Mutating a minibinder against an ArsR family regulator

The starting design is a 94-residue minibinder that lays two helices across a largely helical face of its target, an ArsR family transcriptional regulator from Haloferacales, with a little help from a third helix. Every structure and binding outcome here is computed, and none has been measured.

Target: MNSAHGAVALLANSENRVAVLEVLQQGPIDRAAIQAETAVSSATLRRILTDFEARYWIVPQGDTCELTPLGAWAVEEFTNFLNMMQTCCELQQISNGCPETSCRSTFDV

Starting design: NEFVKGLLKAYEDTFKEFLKEIDKQEDPEIAMKNIEKVYQIFEDSINRTKRYKKKIKKETDDKELIEDLDDRISRIKEWQEILEKVYEEVKARS

A model of the two together, with the target as the first chain:
């Protein structure tokens, strides 16, 4: 059960999900190869791929799966969004004069 | 499309936070450089979204998705106009 806000939070809170999408950007790939490249457990990968398929970010192609155009756009735009968040965090650090972990993160809180 | 709308909301929330941080910034050169960075991020998003929209028009007739992508482009262009105004205000103070 996902809301519009939940879809972005799904990616923002999961390094594993982003890693799987990045591997899928290489082209159609089977589950074993994804596991080898991401080191994600079989149970975790099954849930991730099920979620992506439900969102139509991937489609099965025989023994492989591949990104849809929507999935490809989604990963690229999410990465671009992360660049924007990084810019805001860096500006906030300069303004606060605190170099430690002072960046505000909308998905860590 | 839920992800398209949700990501737009995330961009918007971060943009509002960014504007607050620009308002706090006392060094006009730092403010201007960061405004330029976010302006380019918005330009990249607009261009990528236009390319994706063009591609899916060939492959699908999902009119709701196309409308959401058009809304995204329009909204981000409005934010670029805000950045242009803020940039000129900061420049005038420097």

Binder helix 1 runs from F3, beside target W57 and W73, past target F81 and M84, to F18 and I22, against target L91. Helices 2 and 3 bring S45, R48 and R72 to target E77. Mutations are always in the binder, and each mutant is compared with the parent sequence, the best design so far.

Problem. What does E21M, late in helix 1, do?

Solution. It is predicted to be neutral. Methionine keeps the glutamate's contacts with target L91 and Q92 and adds C88, without evident benefit.

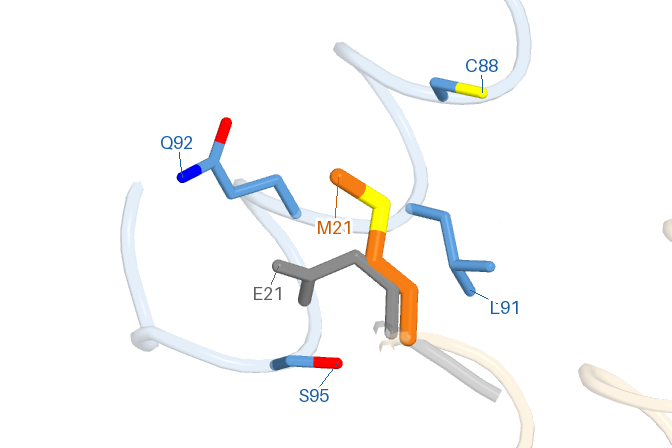
E21M beside target C88, L91, Q92 and S95, with the old side chain gray, the new one orange and target residues blue. In every panel, a dashed line is a polar contact in that particular model; the description keeps to bonds found in a majority of the models.

Problem. How do E2R and I22D, at opposite ends of helix 1, fare?

Solution. Predicted affinity falls. Arginine gains a hydrogen bond to the backbone of target N2, but aspartate puts a charge against target L91, probably a poor substitute for isoleucine.

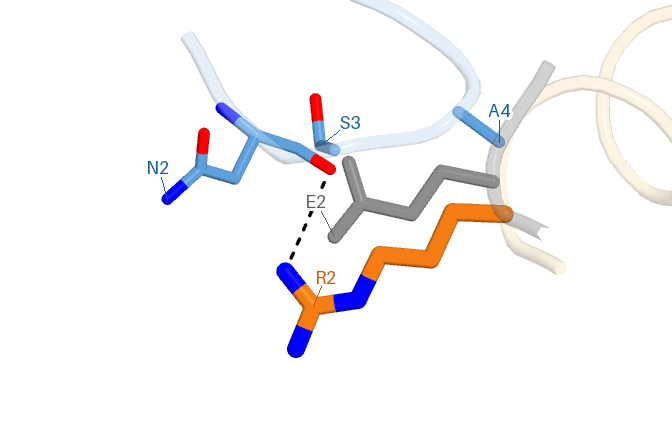
E2R near target N2, S3 and A4.

Problem. What about V4Y in helix 1 with I30W in helix 2?

Solution. Predicted affinity holds steady. Tyrosine stays on target W73, and tryptophan touches target L91 as well as I94. Binder F3 and F18 lose some packing, perhaps offsetting that gain.

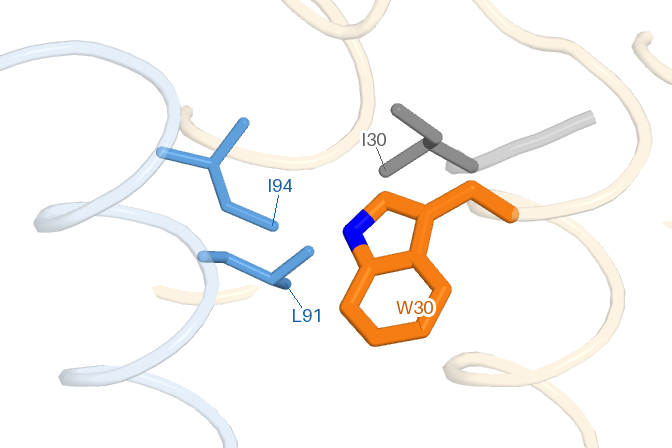
I30W with target L91 and I94.

Problem. Does E21R behave differently from E21M?

Solution. It too is predicted to be neutral, despite a new hydrogen bond to the backbone of target C88. This position seems to accept either charge, or none.

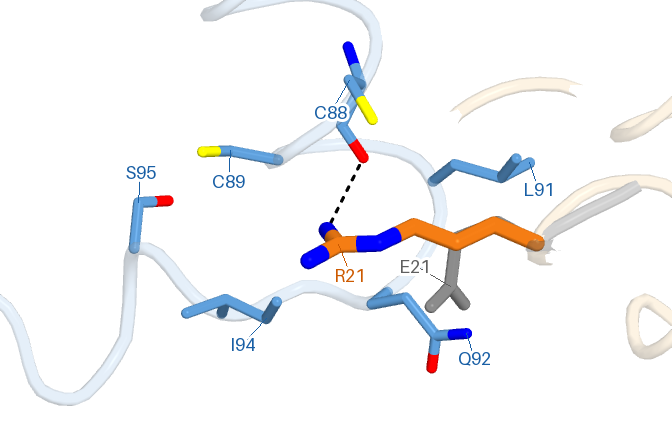
E21R among target C88, L91, Q92 and S95.

Problem. What follows from N1L at the chain's start and A10L in helix 1?

Solution. Predicted affinity decreases. Binder L1 finds no lasting partner, while L10 adds target V8 to alanine's contact with F81. These contacts do not explain the decline.

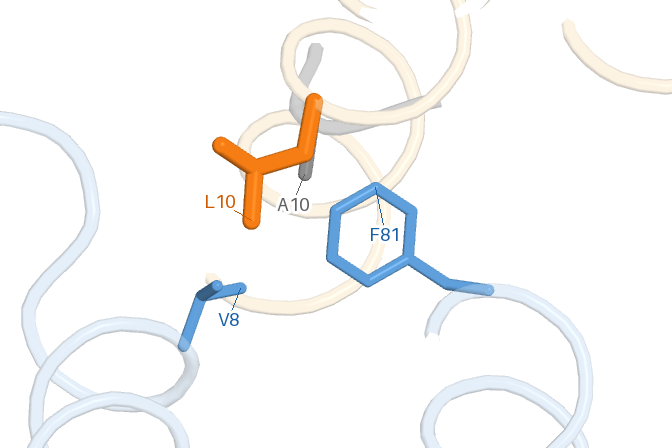
A10L with target V8 and F81.

Problem. What happens with Y11L, midway along helix 1?

Solution. Predicted affinity hardly moves. Tyrosine's hydrogen bonds to target E77, N80 and the F81 backbone disappear, but leucine and binder F18 both settle against target M84. Hydrophobic packing may compensate.

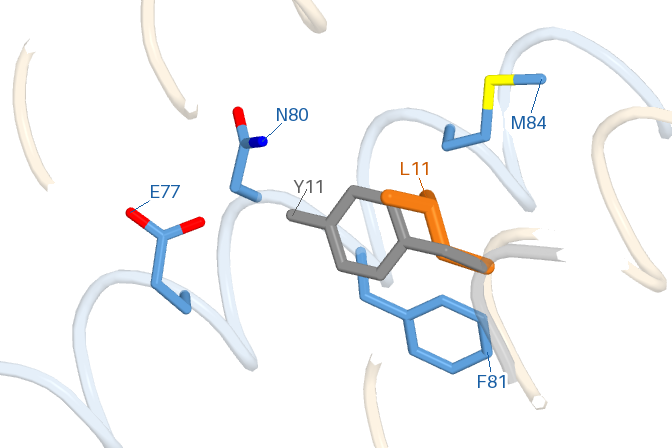
Y11L beside target E77, N80, F81 and M84.

Problem. And F18K, two turns farther along?

Solution. This mutation is predicted to be deleterious. Phenylalanine covers target C88 and L91, whereas lysine lies against M84 and C88, and binder E21 loses target L91 and Q92. This nonpolar patch probably prefers a ring to a charge.

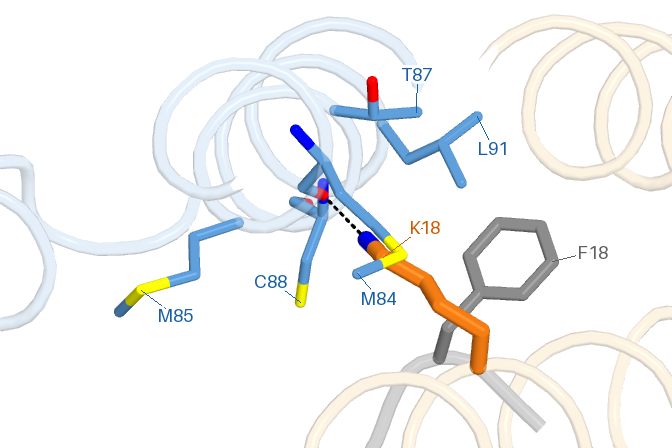
F18K near target M84, C88 and L91.

Problem. Does the neighbouring mutation E17Y matter?

Solution. Predicted affinity stays level. Tyrosine keeps the contact with target C88 and adds a hydrogen bond to target Q92, which may merely replace one to water.

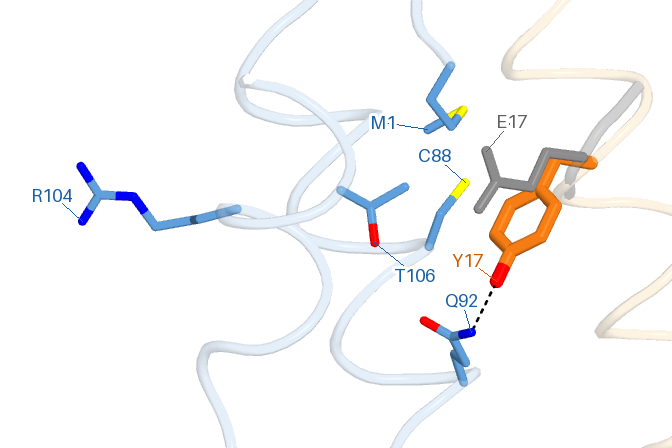
E17Y with target residues including C88 and Q92.

Problem. How do K9E in helix 1 and R72H in helix 3 fare together?

Solution. Predicted affinity rises, and this mutant becomes the parent sequence. Position 9 leaves target H5 and only brushes A4. Histidine stays against target W73 and trades arginine's salt bridge with target E77 for a hydrogen bond and packing. Its compact ring may fit better, but either mutation could be responsible.

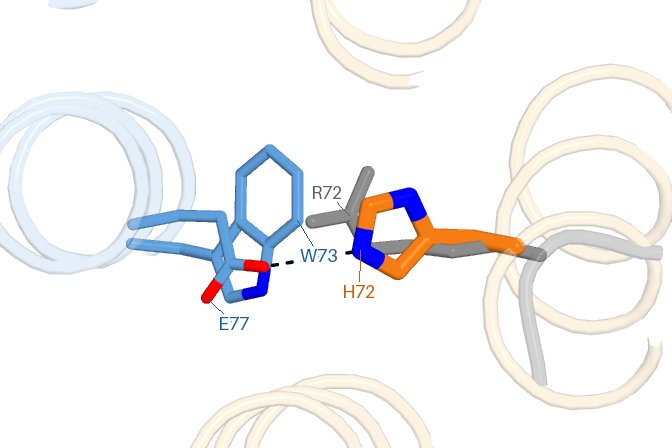
R72H with target W73 and E77.

Problem. What does K55L in helix 2 do?

Solution. It is predicted to be beneficial and joins the parent sequence. Both side chains touch target P69, but leucine plausibly suits that nonpolar ring better. Nearby, binder Y52 exchanges target L70 for A72, and binder R48 gains target N80.

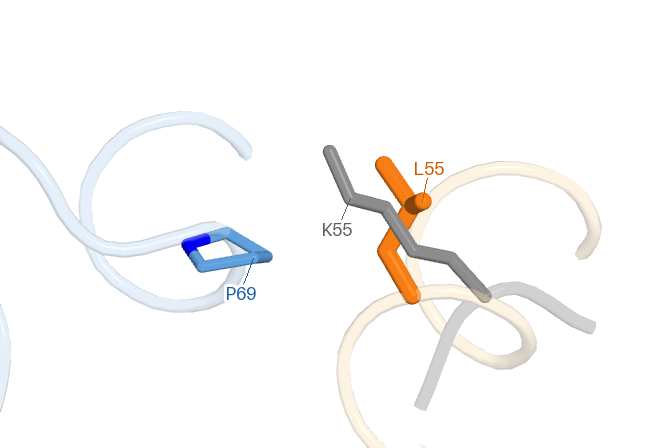
K55L beside target P69.

Problem. What is the effect of L7E in helix 1?

Solution. Predicted affinity falls. Leucine nestles against target W73, E77 and F81, whereas glutamate only grazes the area. A carboxylate is probably unwelcome among aromatic rings and another acid.

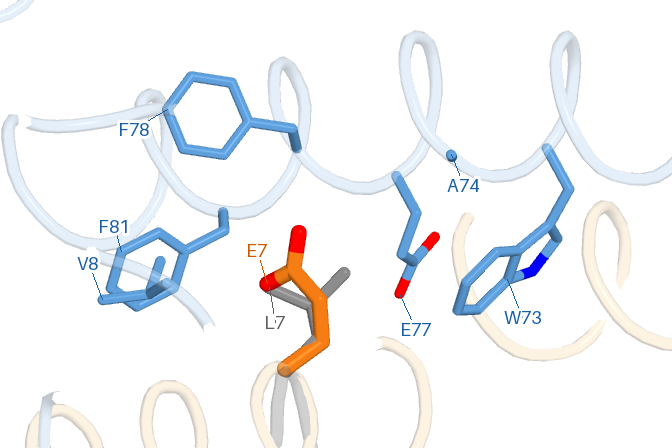
L7E among target V8, W73, E77 and F81.

Problem. What comes of E9F in helix 1 with L65M in helix 3?

Solution. The pair is predicted to be deleterious. Methionine, like leucine, touches target L70. Phenylalanine meets target M1, A4 and H5 but cannot make the hydrogen bonds that glutamate now forms with target S3 and the A4 backbone, a possible cost.

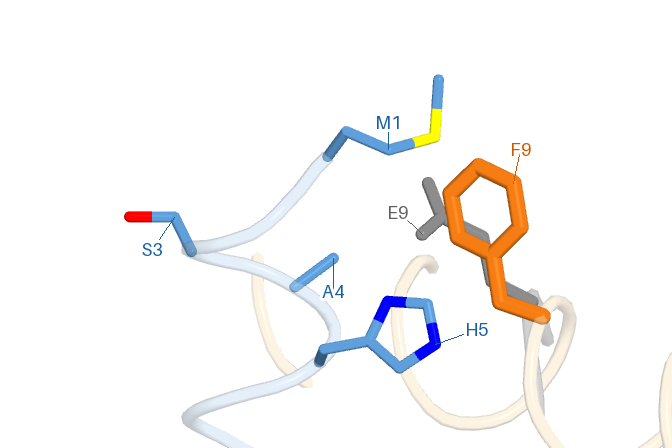
E9F near target M1, S3, A4 and H5.

Problem. Suppose F3V shrinks a side chain in helix 1 while T49Y enlarges one in helix 2?

Solution. Predicted affinity decreases. Valine gains target L70 but misses L11 and W73, which phenylalanine reaches. Tyrosine rests on target W73 without threonine's hydrogen bond. Either loss could matter.

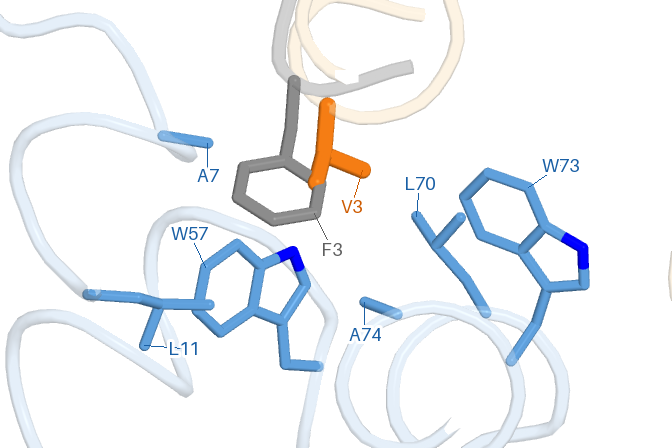
F3V among target A7, L11, W57, L70, W73 and A74.

Problem. What if L65M is paired with A10D instead?

Solution. Predicted affinity falls again. Aspartate loses alanine's contact with target V8 and sets a charge against target F81, while methionine scarcely reaches target L70. Alanine may suit this spot, since the A10L mutant also declines, though neither replacement is tested alone.

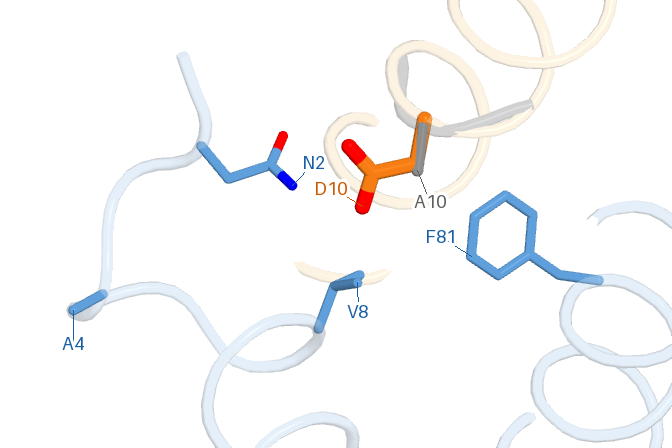
A10D with target N2, A4, V8 and F81.

Problem. How does T14W in helix 1 combine with S45L in helix 2?

Solution. Predicted affinity falls sharply. Tryptophan extends threonine's contacts with target M84 and M85 to T87 and C88, but binder positions 45 and 11 both lose hydrogen bonds to target E77. Added bulk or a poorly satisfied E77 could be to blame.

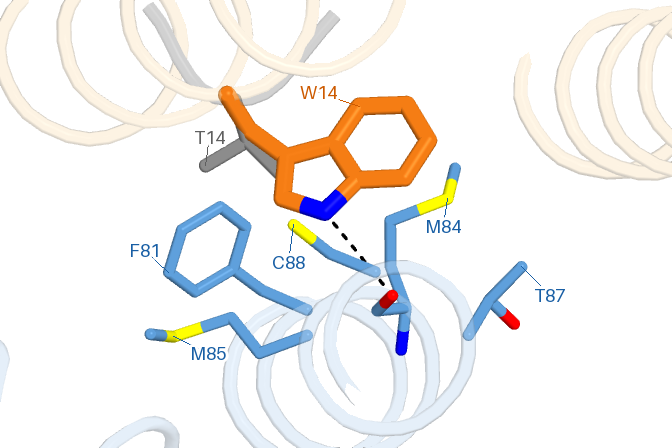
T14W beside target F81, M84, M85, T87 and C88.

Problem. What about F15K in helix 1 with L65I in helix 3?

Solution. Together they are predicted to be neutral. Lysine largely withdraws from target M84, and isoleucine from target L70. Binder V38 now touches target M84, perhaps standing in for the phenylalanine.

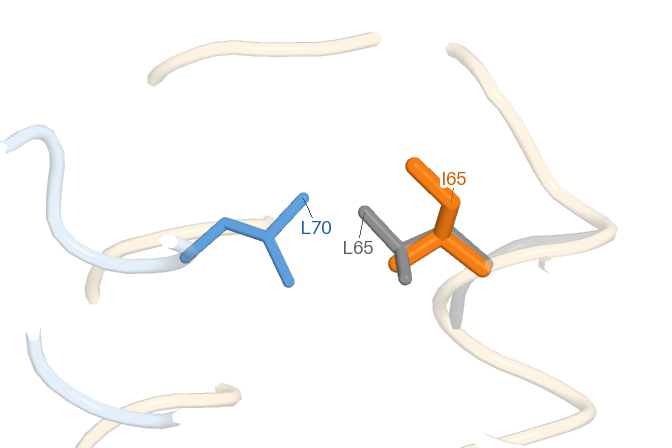
L65I with target L70.

Problem. What does reversing a charge in helix 2, with K37D, do?

Solution. Predicted affinity is essentially unchanged. The shorter aspartate nearly loses lysine's contact with target T87, suggesting that it contributes little.

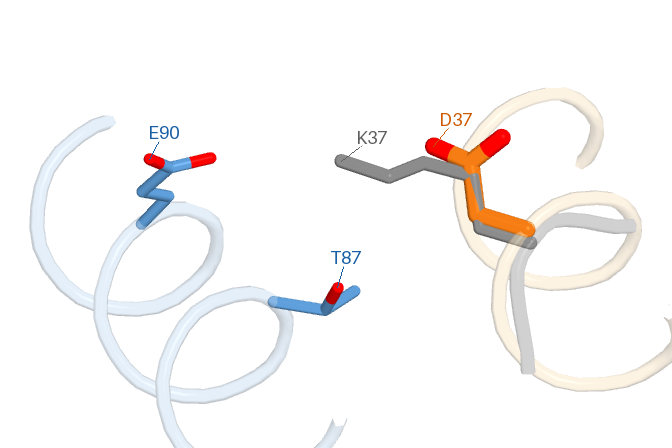
K37D near target T87 and E90.

Problem. How do S45Y and Y52F, both in helix 2, fare?

Solution. They are predicted to be strongly deleterious. Tyrosine lies against target W73 and E77 without serine's hydrogen bond to the latter. Phenylalanine keeps target P69 and W73 but lacks the hydroxyl that bonds to target E76. Packing apparently cannot replace these acids' polar partners.

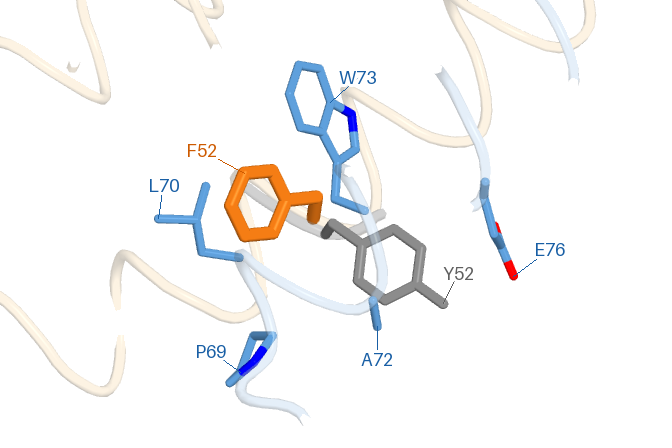
Y52F among target P69, L70, A72, W73 and E76.

Problem. What does Q25I do in the loop after helix 1?

Solution. It is predicted to be neutral. Isoleucine settles onto target L91, I94 and S95, which glutamine only skims, but binder I30 loses target I94, possibly an even trade.

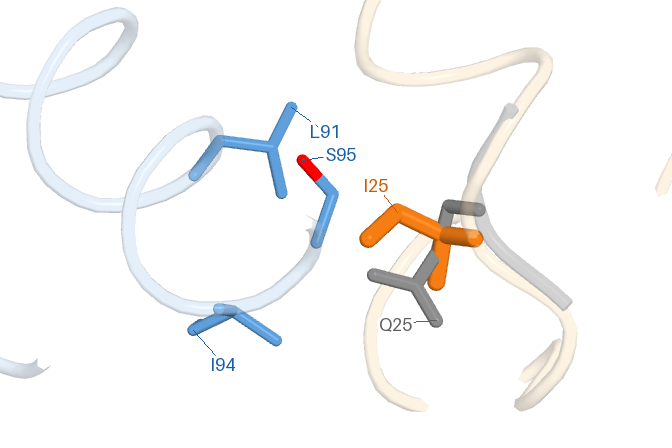
Q25I with target L91, I94 and S95.

The best design carries K9E, K55L and R72H, and its predicted affinity is far above that of the start.

Final design: NEFVKGLLEAYEDTFKEFLKEIDKQEDPEIAMKNIEKVYQIFEDSINRTKRYKKLIKKETDDKELIEDLDDHISRIKEWQEILEKVYEEVKARS

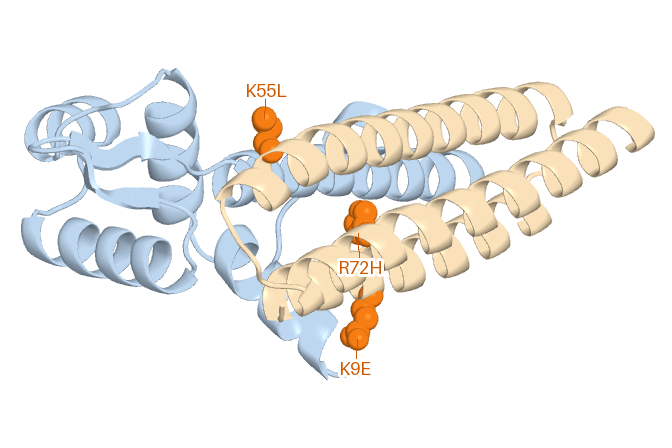
The final complex, with the target pale blue, the binder pale orange and the K9E, K55L and R72H side chains as orange spheres.

What, then, does this target want? The predictions favor a nonpolar stripe along binder helix 1, with L7 against target W73 and F81, and F18 against target C88 and L91. Paired mutations also suggest keeping a large ring at position 3, a small residue at 10 and a hydrophobic one at 22. On helix 2, leucine at 55 is favored over lysine beside target P69.

Around target E76 and E77, the predictions favor hydrogen-bonding partners: binder S45, Y52 and H72, the last introduced together with E9. Both steep declines involve replacing S45 with something larger, although never alone. Charges at binder positions 7 and 18, and probably at 10 and 22, are best avoided, while extra contacts from positions 17, 21 and 25 bring no clear predicted gain.